The target is TrmO, a bacterial tRNA (N6-threonylcarbamoyladenosine(37)-N6)-methyltransferase.

Target sequence: MDMSLRIIGRVESSVKSRADAPKMEDEGAPQAVVRIDPAYREALLGMEPGKEAVLLTWLHQSDRSYLQVHPRGDKTREKRGVFATRSPDRPNPIGLHRVRLLAVDDGPEPSITVDRLEALDGTPVIDIKAIGRTYRSDEER

Starting minibinder sequence: SRLDELFPILSELYYAALFADELEDASDDEQLEFFLDVAYSYLENRPQYDASEDELRAMFARYRARRAR

Folding the sequences together gives this model.
Amino acid sequence: MDMSLRIIGRVESSVKSRADAPKMEDEGAPQAVVRIDPAYREALLGMEPGKEAVLLTWLHQSDRSYLQVHPRGDKTREKRGVFATRSPDRPNPIGLHRVRLLAVDDGPEPSITVDRLEALDGTPVIDIKAIGRTYRSDEER
Amino acid sequence: SRLDELFPILSELYYAALFADELEDASDDEQLEFFLDVAYSYLENRPQYDASEDELRAMFARYRARRAR
């Protein structure tokens, strides 16, 4: 069985490393664009601005080789399995981001614009799941 | 700096672990505890990052201030 993930898009964001700030940034939670691979453009049909979704990301900074961690990094304590923790270092480092859709562009360079996404520029997106009603049936029209 | 590199990374990792709004309803102390769990798990195997707990707490305060706007 082929279990390869298909990257459907990538985050385009201003979230980058900064100098250890001499001052706090006084900005709201960032908006971001998810650039959708054109091969998946048709999957945007029915997505509506104003609705919420969960983005499933691949946390590409994570190390997939770890199955156990020490609580609080304290090597004097017994290890716990990563599934009993929130460690980002795990076999499949999937991130779950609850976002609000601000815009959907299903043109030749497809994208969605989302609010409140704390993700690094370039973060792979592997899936998008709707929350609540995402499509009205013909029976509802 | 290494803290500058770490700041956006830990922001992503923390918020990626809060996939449900129920965690955003947790108290400030509970949310900090979740952040520290994520942060220390990431740092355990990355000795190039030498962040103190005070520095991690300062990062978390900055993340929360940004979200509150």
């Amino acid at each position: 069985m082929d279990m390869s993930l298909r990257i459907i898009g990538r985050v385009e964001s201003s979230v980058k490393s900064r100098a250890d700030a001499p001052k706090m940034e006084d900005e709201g939670a960032p908006q971001a664009v998810v650039r959708i691979d054109p091969a998946y453009r048709e999957a945007l049909l029915g997505m509506e601005p104003g609705k919420e979704a969960v983005l499933l990301t691949w946390l590409h900074q994570s190390d997939r080789s770890y199955l156990q961690v020490h609580p609080r990094g304290d090597k004097t304590r017994e290890k716990r399995g990563v599934f009993a923790t929130r460690s980002p270092d795990r076999p499949n480092p999937i991130g779950l981001h609850r976002v609000r859709l601000l815009a959907v562009d299903d043109g030749p360079e497809p994208s969605i614009t989302v609010d409140r996404l704390e993700a690094l520029d370039g973060t792979p997106v592997i899936d998008i799941k709707a929350i609540g009603r995402t499509y009205r049936s013909d029976e509802e029209r | 700096s290494r803290l500058d590199e770490l700041f956006p990374i830990l922001s992503e990792l923390y918020y990626a672990a809060l996939f449900a709004d129920e965690l955003e309803d947790a108290s400030d102390d509970e949310q900090l505890e979740f952040f520290l769990d994520v942060a220390y798990s990431y740092l355990e195997n990355r000795p190039q990052y030498d962040a103190s707990e005070d520095e991690l707490r300062a990062m978390f305060a900055r993340y929360r201030a940004r979200r509150a706007r």

Every structure and binding outcome here comes from a model, and none has been measured.

Q: Round 1. Gain, loss or no change from the binder mutation Pro8Leu?

A: A large predicted loss. Pro8, in the binder's first helix, rests against target Lys16 and Leu120. With leucine there, the model finds no reliable binding arrangement. The compact proline ring may fit this spot better than a longer, branched side chain. The starting design remains the incumbent, the best so far.

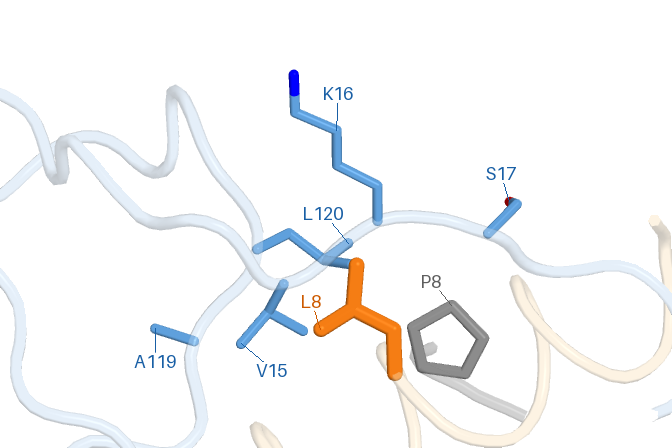
Pro8Leu overlaid on the earlier pose near target Lys16 and Leu120, with the old side chain gray, the new one orange and target residues blue. Throughout, dashed lines are the polar contacts of just the one model drawn; the discussion ignores those that don't recur across predictions.

Q: Round 2. Would Leu13Pro, Tyr15Arg, Asp21Tyr and Arg66Leu help or hurt the interaction with the target?

A: Hurt, and badly, the model predicts. In the incumbent, Leu13 touches target Leu59 and Pro88, Tyr15 and Arg66 meet target Glu118, and Asp21 forms a salt bridge with target Arg98. The variant has no convincing pose. A proline in the middle of helix 1 is a plausible culprit, though it isn't tested alone.

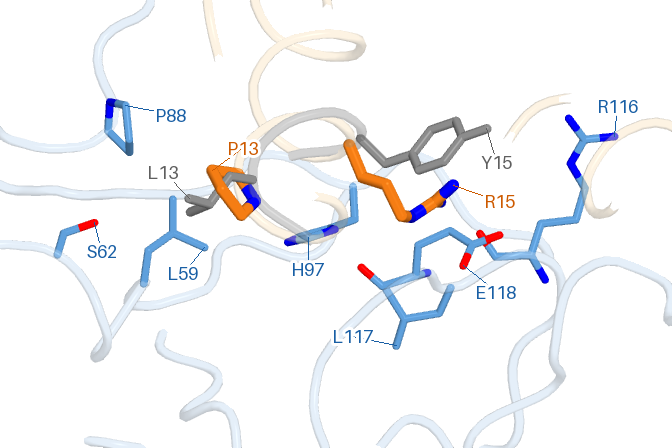
Tyr15Arg and Leu13Pro on the earlier pose, near target Leu59, Pro88 and Glu118.

Q: Round 3. How would Ile9Leu, Glu44Tyr, Arg46Tyr and Arg62Trp change the interaction?

A: They are predicted to weaken it greatly, leaving the pose uncertain. Binder Glu44 hydrogen-bonds to target His70, while binder Arg46 reaches the target's Gln61 backbone and Asp89. Bulky, neutral tyrosines probably cannot reproduce that polar network. The other two positions make little or no contact to begin with.

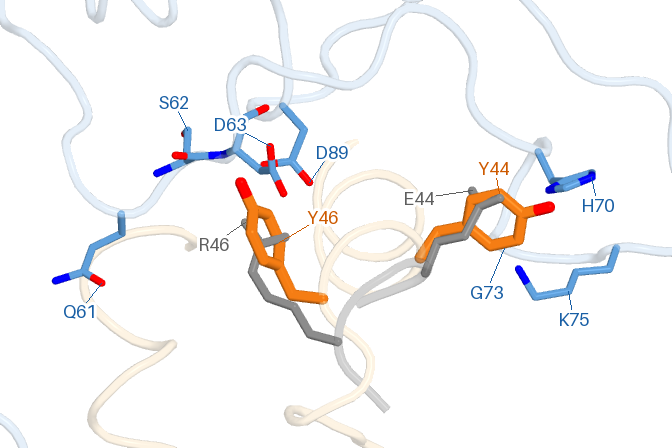
Glu44Tyr and Arg46Tyr on the earlier pose, near target Gln61, His70 and Asp89.

Q: Round 4. Is binding impaired by Leu3Glu, Asp4Glu, Ala17Val and Arg67Phe?

A: Yes, predicted binding is severely impaired. Of the original residues, only Arg67 in helix 4 is firmly engaged, with a hydrogen bond to the target's Arg116 backbone and a salt bridge to its Glu118. A phenylalanine side chain can make neither, which may be why the variant finds no settled position.

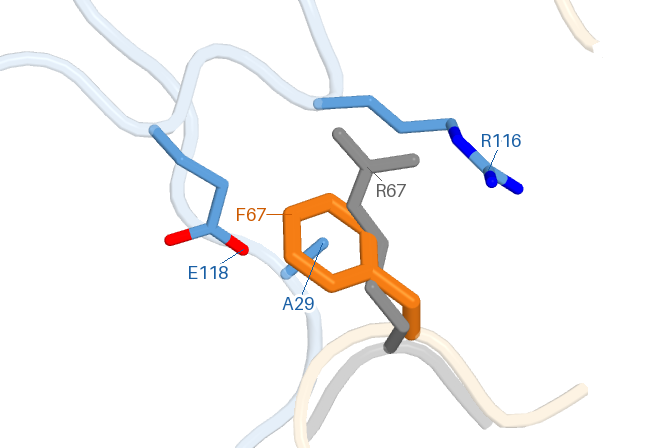
Arg67Phe on the earlier pose, beside target Arg116 and Glu118.

Q: Round 5. Should Leu3Glu, Phe19Pro, Glu44Gln and Arg66Leu go forward in affinity maturation?

A: No; they seem to undermine predicted binding. The incumbent's Phe19 lies against target Leu96, its Glu44 against target Val69 and His70, and its Arg66 against target Gly28. Proline might distort the loop after helix 1, but without a trustworthy pose the cause stays open.

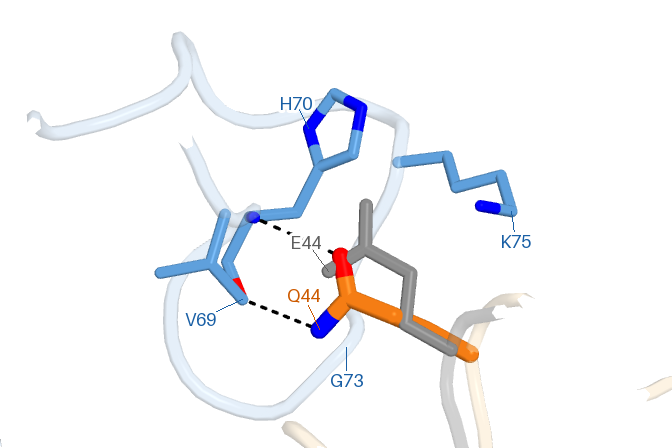
Glu44Gln with target Val69, His70, Gly73 and Lys75.

Q: Round 6. Does Leu13Met leave the binder's affinity intact?

A: Better than intact: predicted affinity increases. This helix 1 position keeps its contact with target Pro88 and trades target Leu59 for Gln61 and Ser62. Nearby, binder Ile9 also settles against target Gln61, and binder Glu12 gains a backbone hydrogen bond with target Glu118. Methionine is longer and more flexible than leucine, which may let it follow this partly polar surface. The variant becomes the incumbent.

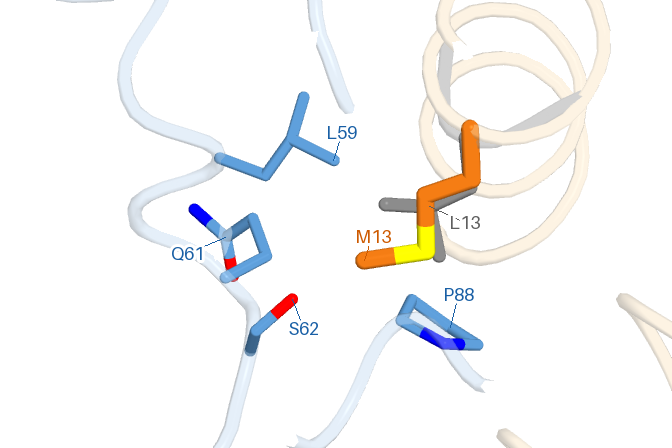
Leu13Met among target Leu59, Gln61, Ser62 and Pro88.

Q: Round 7. Gain, loss or no change from Pro8Gly, Phe19Leu, Glu33Arg and Ala65Val?

A: A heavy predicted loss, with no dependable pose. Binder Glu33, in helix 3, pairs with target Arg72, so an arginine would put two positive charges together. Glycine also removes the ring at position 8, and leucine shrinks a side chain touching target Val54 and Arg98. Any of these could contribute.

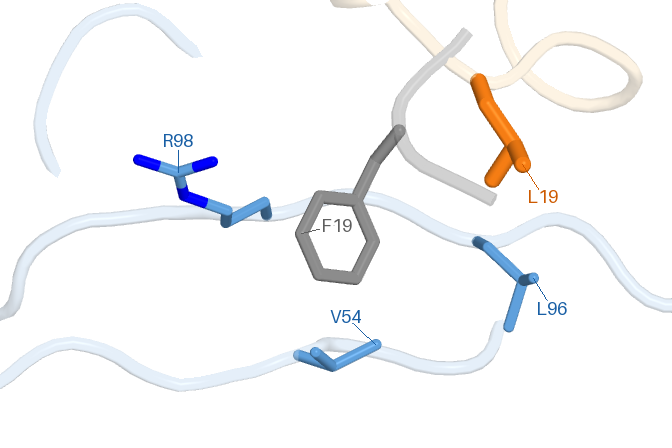
Phe19Leu with target Val54, Leu96 and Arg98.

Q: Round 8. Would Arg66Ile help or hurt the interaction?

A: Hurt, by a wide predicted margin. Arg66, late in the binder's fourth helix, touches target Gly28 and shares a backbone-to-backbone hydrogen bond with target Ala29. The variant cannot be placed reliably. Isoleucine branches right beside the backbone and may disturb the geometry that bond needs.

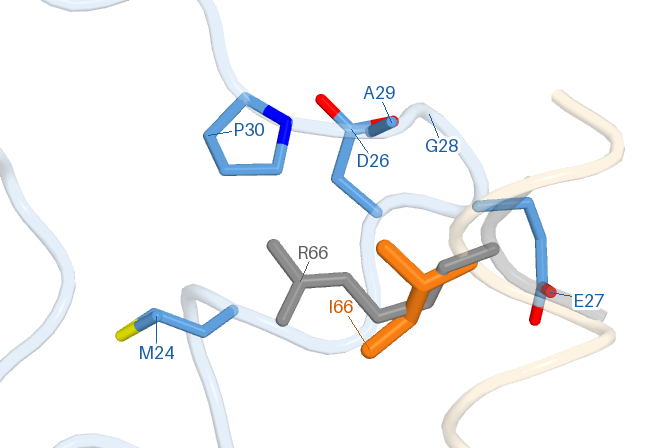
Arg66Ile on the earlier pose, near target Gly28 and Ala29.

Q: Round 9. How would Glu12Ala, Leu36Pro, Asn45Tyr and Arg67Gln change the interaction?

A: They would weaken it sharply, according to the model, and no clear pose emerges. Binder Glu12 hydrogen-bonds to the target's Leu120 backbone and Thr123, which alanine's methyl group cannot do. The set also puts proline into helix 3, enlarges the residue facing target Tyr66 and removes a charge paired with target Glu118, so there are several suspects.

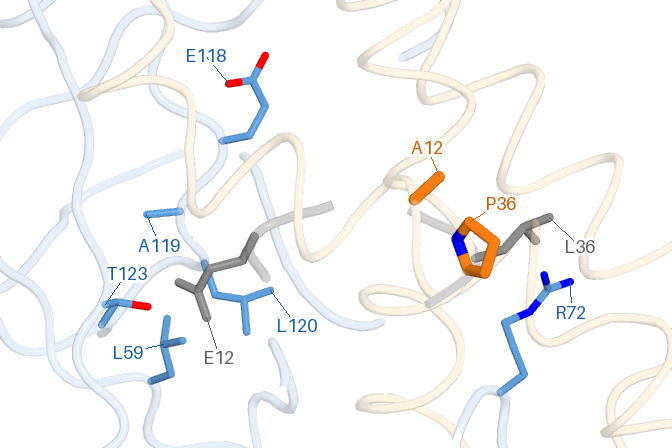
Glu12Ala and Leu36Pro on the earlier pose, with target Arg72, Leu120 and Thr123.

Q: Round 10. Is binding impaired by Glu12Met, Phe19Val, Asp37Gln and Glu44Asp?

A: Yes, modelled binding suffers greatly and the pose becomes doubtful. Methionine keeps roughly the size of binder Glu12 but lacks the oxygens that accept its hydrogen bonds. The shorter Asp44 might also fall short of target His70. Neither effect can be separated from the other mutations.

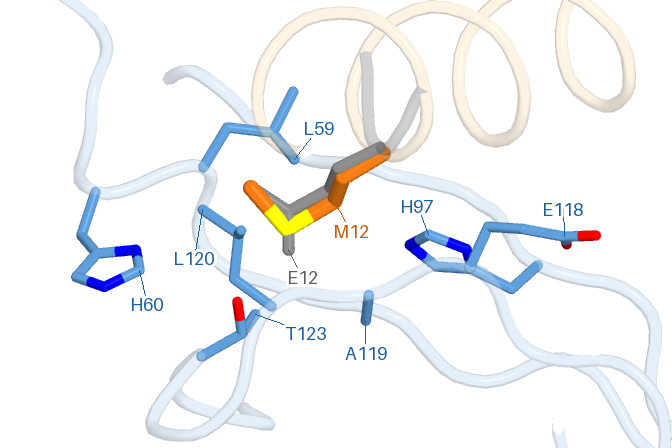
Glu12Met on the earlier pose, among target Leu59, Ala119, Leu120 and Thr123.

Q: Round 11. Should Ala16Gly, Phe34Leu, Ser41Ala and Glu44Gln go forward in affinity maturation?

A: Yes; together they seem to boost predicted binding, and all four join the incumbent. Gly16 gives up packing against target Leu59 and Gly95 but keeps its backbone hydrogen bond with target Leu96. In helix 3, Leu34 and Ala41 still touch target Arg86 and Ser87, respectively. Gln44 loses a salt bridge to target Lys75, but holds on to the target's His70 backbone and meets its Gly73.

Binder Ala17 and Phe19 now engage target Arg86 too. Smaller side chains may allow a closer fit there, although no single mutation can take the credit.

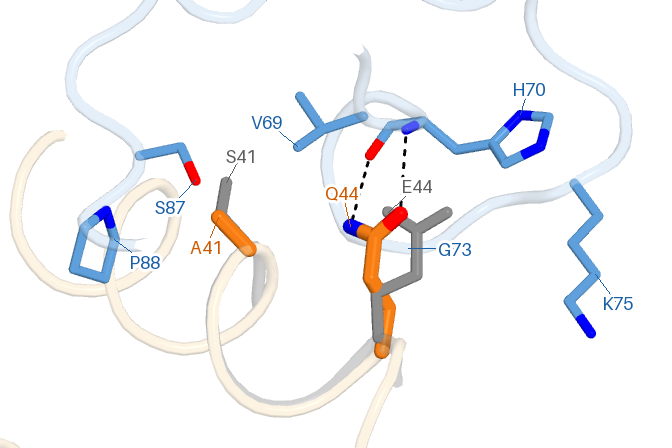
Glu44Gln and Ser41Ala with target His70, Gly73 and Ser87.

Q: Round 12. Does Arg66Leu leave the binder's affinity intact?

A: Yes, predicted affinity is about the same, so the incumbent stays. Leucine loses the salt bridge to target Glu118 and shifts its packing to target Met24, while the backbone bond with target Ala29 survives. The charge therefore looks dispensable. That fits a shape problem for isoleucine in round 8, though the surrounding design has since changed.

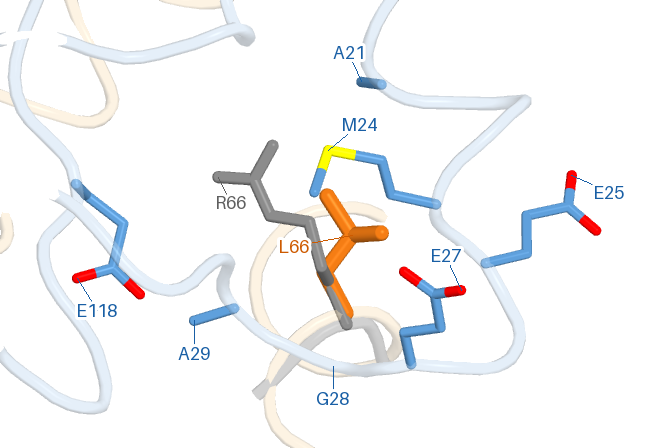
Arg66Leu with target Met24, Ala29 and Glu118.

Q: Round 13. Gain, loss or no change from Asp21Glu?

A: No real change is predicted, and the incumbent stands. By now Asp21, in the binder's second helix, only grazes target Arg98, and glutamate makes no lasting contact. Swapping one acid for another probably matters little at so loose an edge.

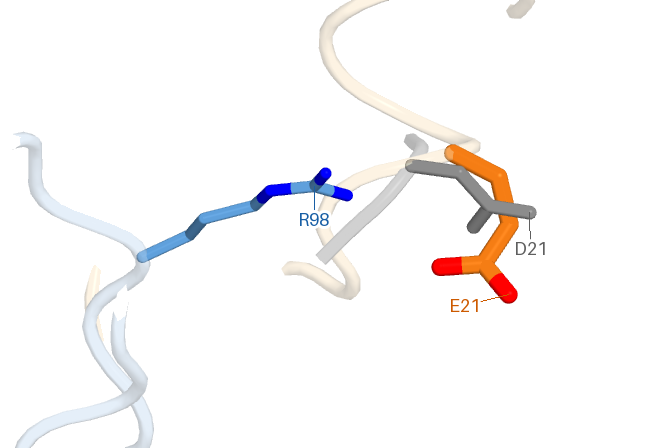
Asp21Glu near target Arg98.

Q: Round 14. Would Pro8Leu help or hurt the current incumbent's interaction with the target?

A: Hurt, the model says, though by less than in round 1. Leucine keeps the contact with target Ser17 and picks up Val15, but leaves target Lys16 and Leu120. New contacts from binder Tyr15 to target His97 and Arg98 do not make up the difference. Proline seems the better fit in both backgrounds.

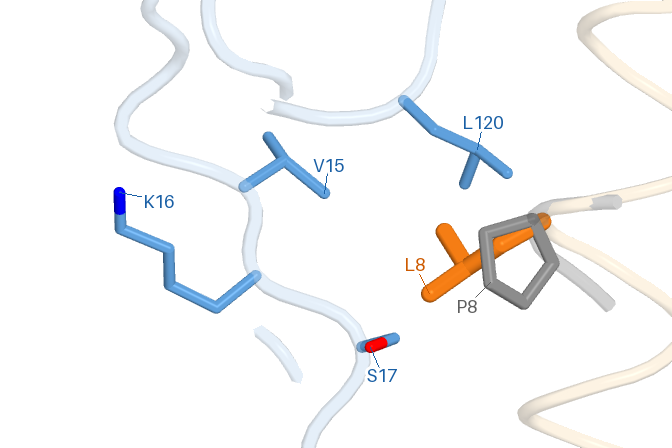
Pro8Leu with target Val15, Lys16, Ser17 and Leu120.

Q: Round 15. How would Leu18Val, Asp21Glu, Leu43Ile and Arg66Leu change the interaction?

A: They are predicted to strengthen it, and the set becomes the incumbent. The contacts don't explain why. Val18 and Leu66 only brush the target, Glu21 and Ile43 make no steady contact, and binder Phe19 loses its packing with target Leu96. Asp21Glu and Arg66Leu are each neutral alone, so the benefit may come from the other two or from the combination.

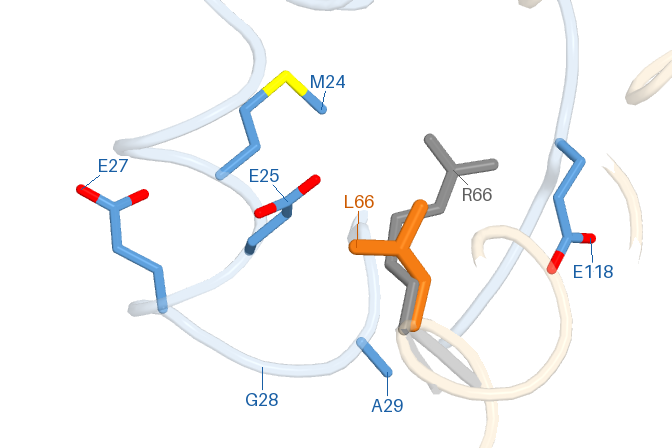
Arg66Leu with target Met24, Gly28, Ala29 and Glu118.

Q: Round 16. Is binding impaired by Gly16Lys, Ala41Pro, Arg62Leu and Arg67Gly?

A: Yes, it is expected to be far weaker, with no secure pose. Binder Gly16 lies backbone to backbone with the target strand carrying Leu96, probably leaving little room for lysine. Proline may also kink helix 3 beside target Ser87, and Arg67Gly removes the salt bridge to target Glu118.

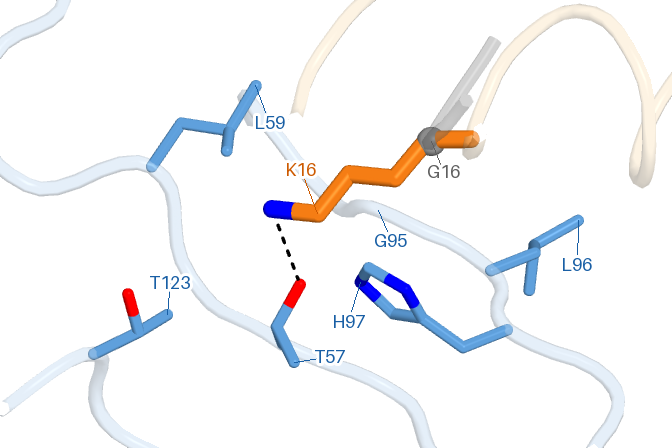
Gly16Lys with target Leu59, Gly95 and Leu96.

Q: Round 17. Should Ala20Trp, Glu33Met, Asn45Ile and Arg67Phe go forward in affinity maturation?

A: No; they seem to undermine predicted binding severely, and the variant's placement is uncertain. Binder Ala20 sits against target Arg98, where tryptophan may be too large. The other mutations put hydrophobic groups in place of the polar partners of target Arg72, Tyr66 and Glu118, plausibly spoiling the charge match.

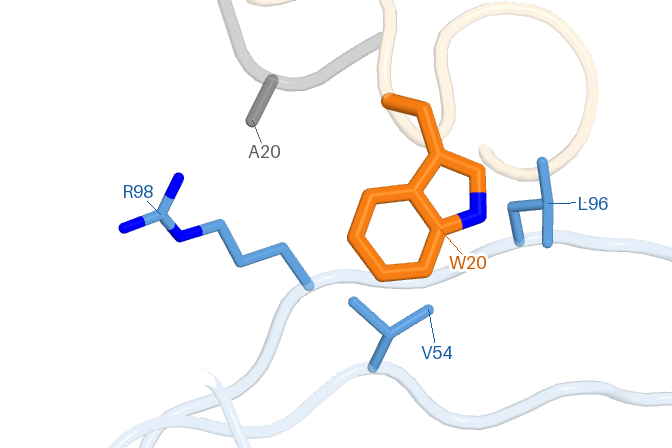
Ala20Trp on the earlier pose, near target Val54, Leu96 and Arg98.

Q: Round 18. Does Leu66Phe leave the binder's affinity intact?

A: Yes, computed affinity is essentially unchanged, and the incumbent keeps leucine. The ring lies against target Met24, Gly28 and Pro30, in a region leucine only skims. Extra packing at this end of helix 4 apparently buys little.

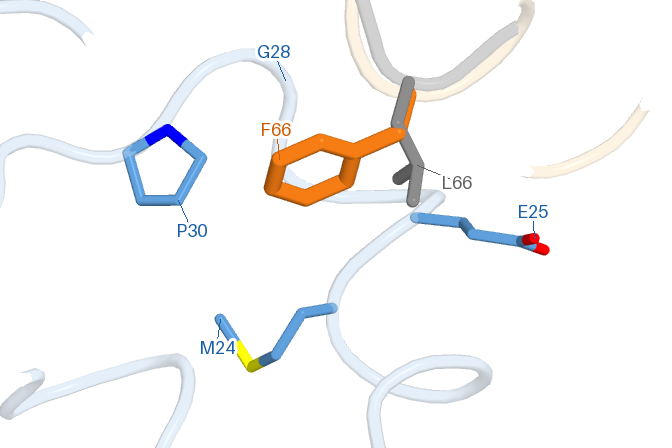
Leu66Phe with target Met24, Gly28 and Pro30.

Q: Round 19. Gain, loss or no change from Ala41Ile, Arg46Leu, Arg67Tyr and Arg69Val?

A: A large predicted loss, without a credible pose. Replacing binder Arg46 and Arg67 removes the charges paired with target Asp89 and Glu118, and isoleucine may crowd target Ser87. Binder Arg69 hardly reaches the target, making it a less likely cause.

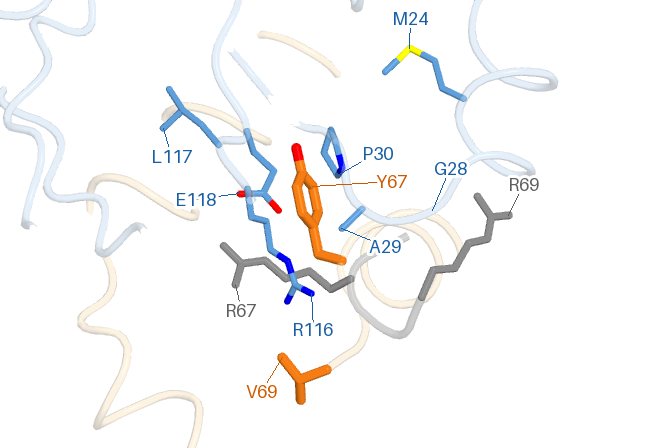
Arg67Tyr and Arg69Val on the earlier pose, near target Gly28, Arg116 and Glu118.

The best design overall comes from round 15. It carries Leu13Met, Ala16Gly, Leu18Val, Asp21Glu, Phe34Leu, Ser41Ala, Leu43Ile, Glu44Gln and Arg66Leu. It is predicted to bind far better than the starting design, through a confidently modelled interface.

Final sequence: SRLDELFPILSEMYYGAVFAEELEDASDDEQLELFLDVAYAYIQNRPQYDASEDELRAMFARYRALRAR

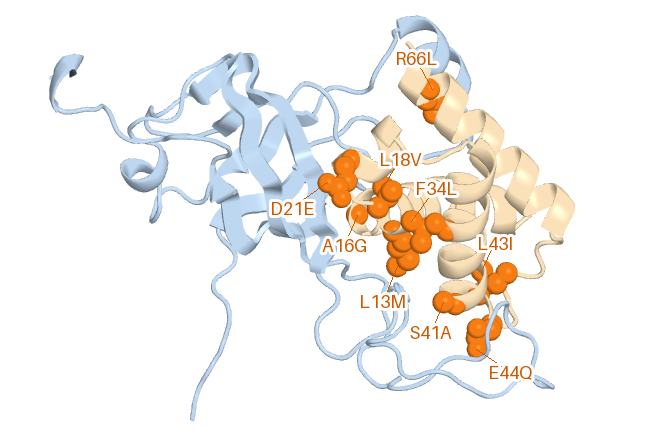
The final complex, with the target pale blue, the binder pale orange and side chains that differ from the start as orange spheres.

For helix 1 of a TrmO binder, the predictions favor a compact Pro8 against target Leu120 and a flexible Met13 reaching target Gln61, Ser62 and Pro88. Both preferences rest on single mutations. Contacts and grouped mutations also suggest keeping Glu12 to hydrogen-bond with target Leu120 and Thr123, and a tiny residue at binder position 16, where the backbone meets target Leu96.

Elsewhere, the favored designs match the target's charges: binder Glu22 with target Arg86, binder Glu33 and Asp37 with target Arg72, and binder Arg46 and Arg67 with target Asp89 and Glu118. Every variant lacking Arg67 fares far worse, though each has other mutations too. Helix 3 appears best served by a small residue at 41 and a long polar one at 44, able to reach the backbone of target His70.

Binder position 66 is more forgiving, accepting arginine, leucine or phenylalanine, though isoleucine fares badly in its one test. The predictions also caution against sets of mutations that put new prolines inside helices, add bulk at binder positions 16, 20 or 41, or replace the polar anchors with hydrophobic side chains.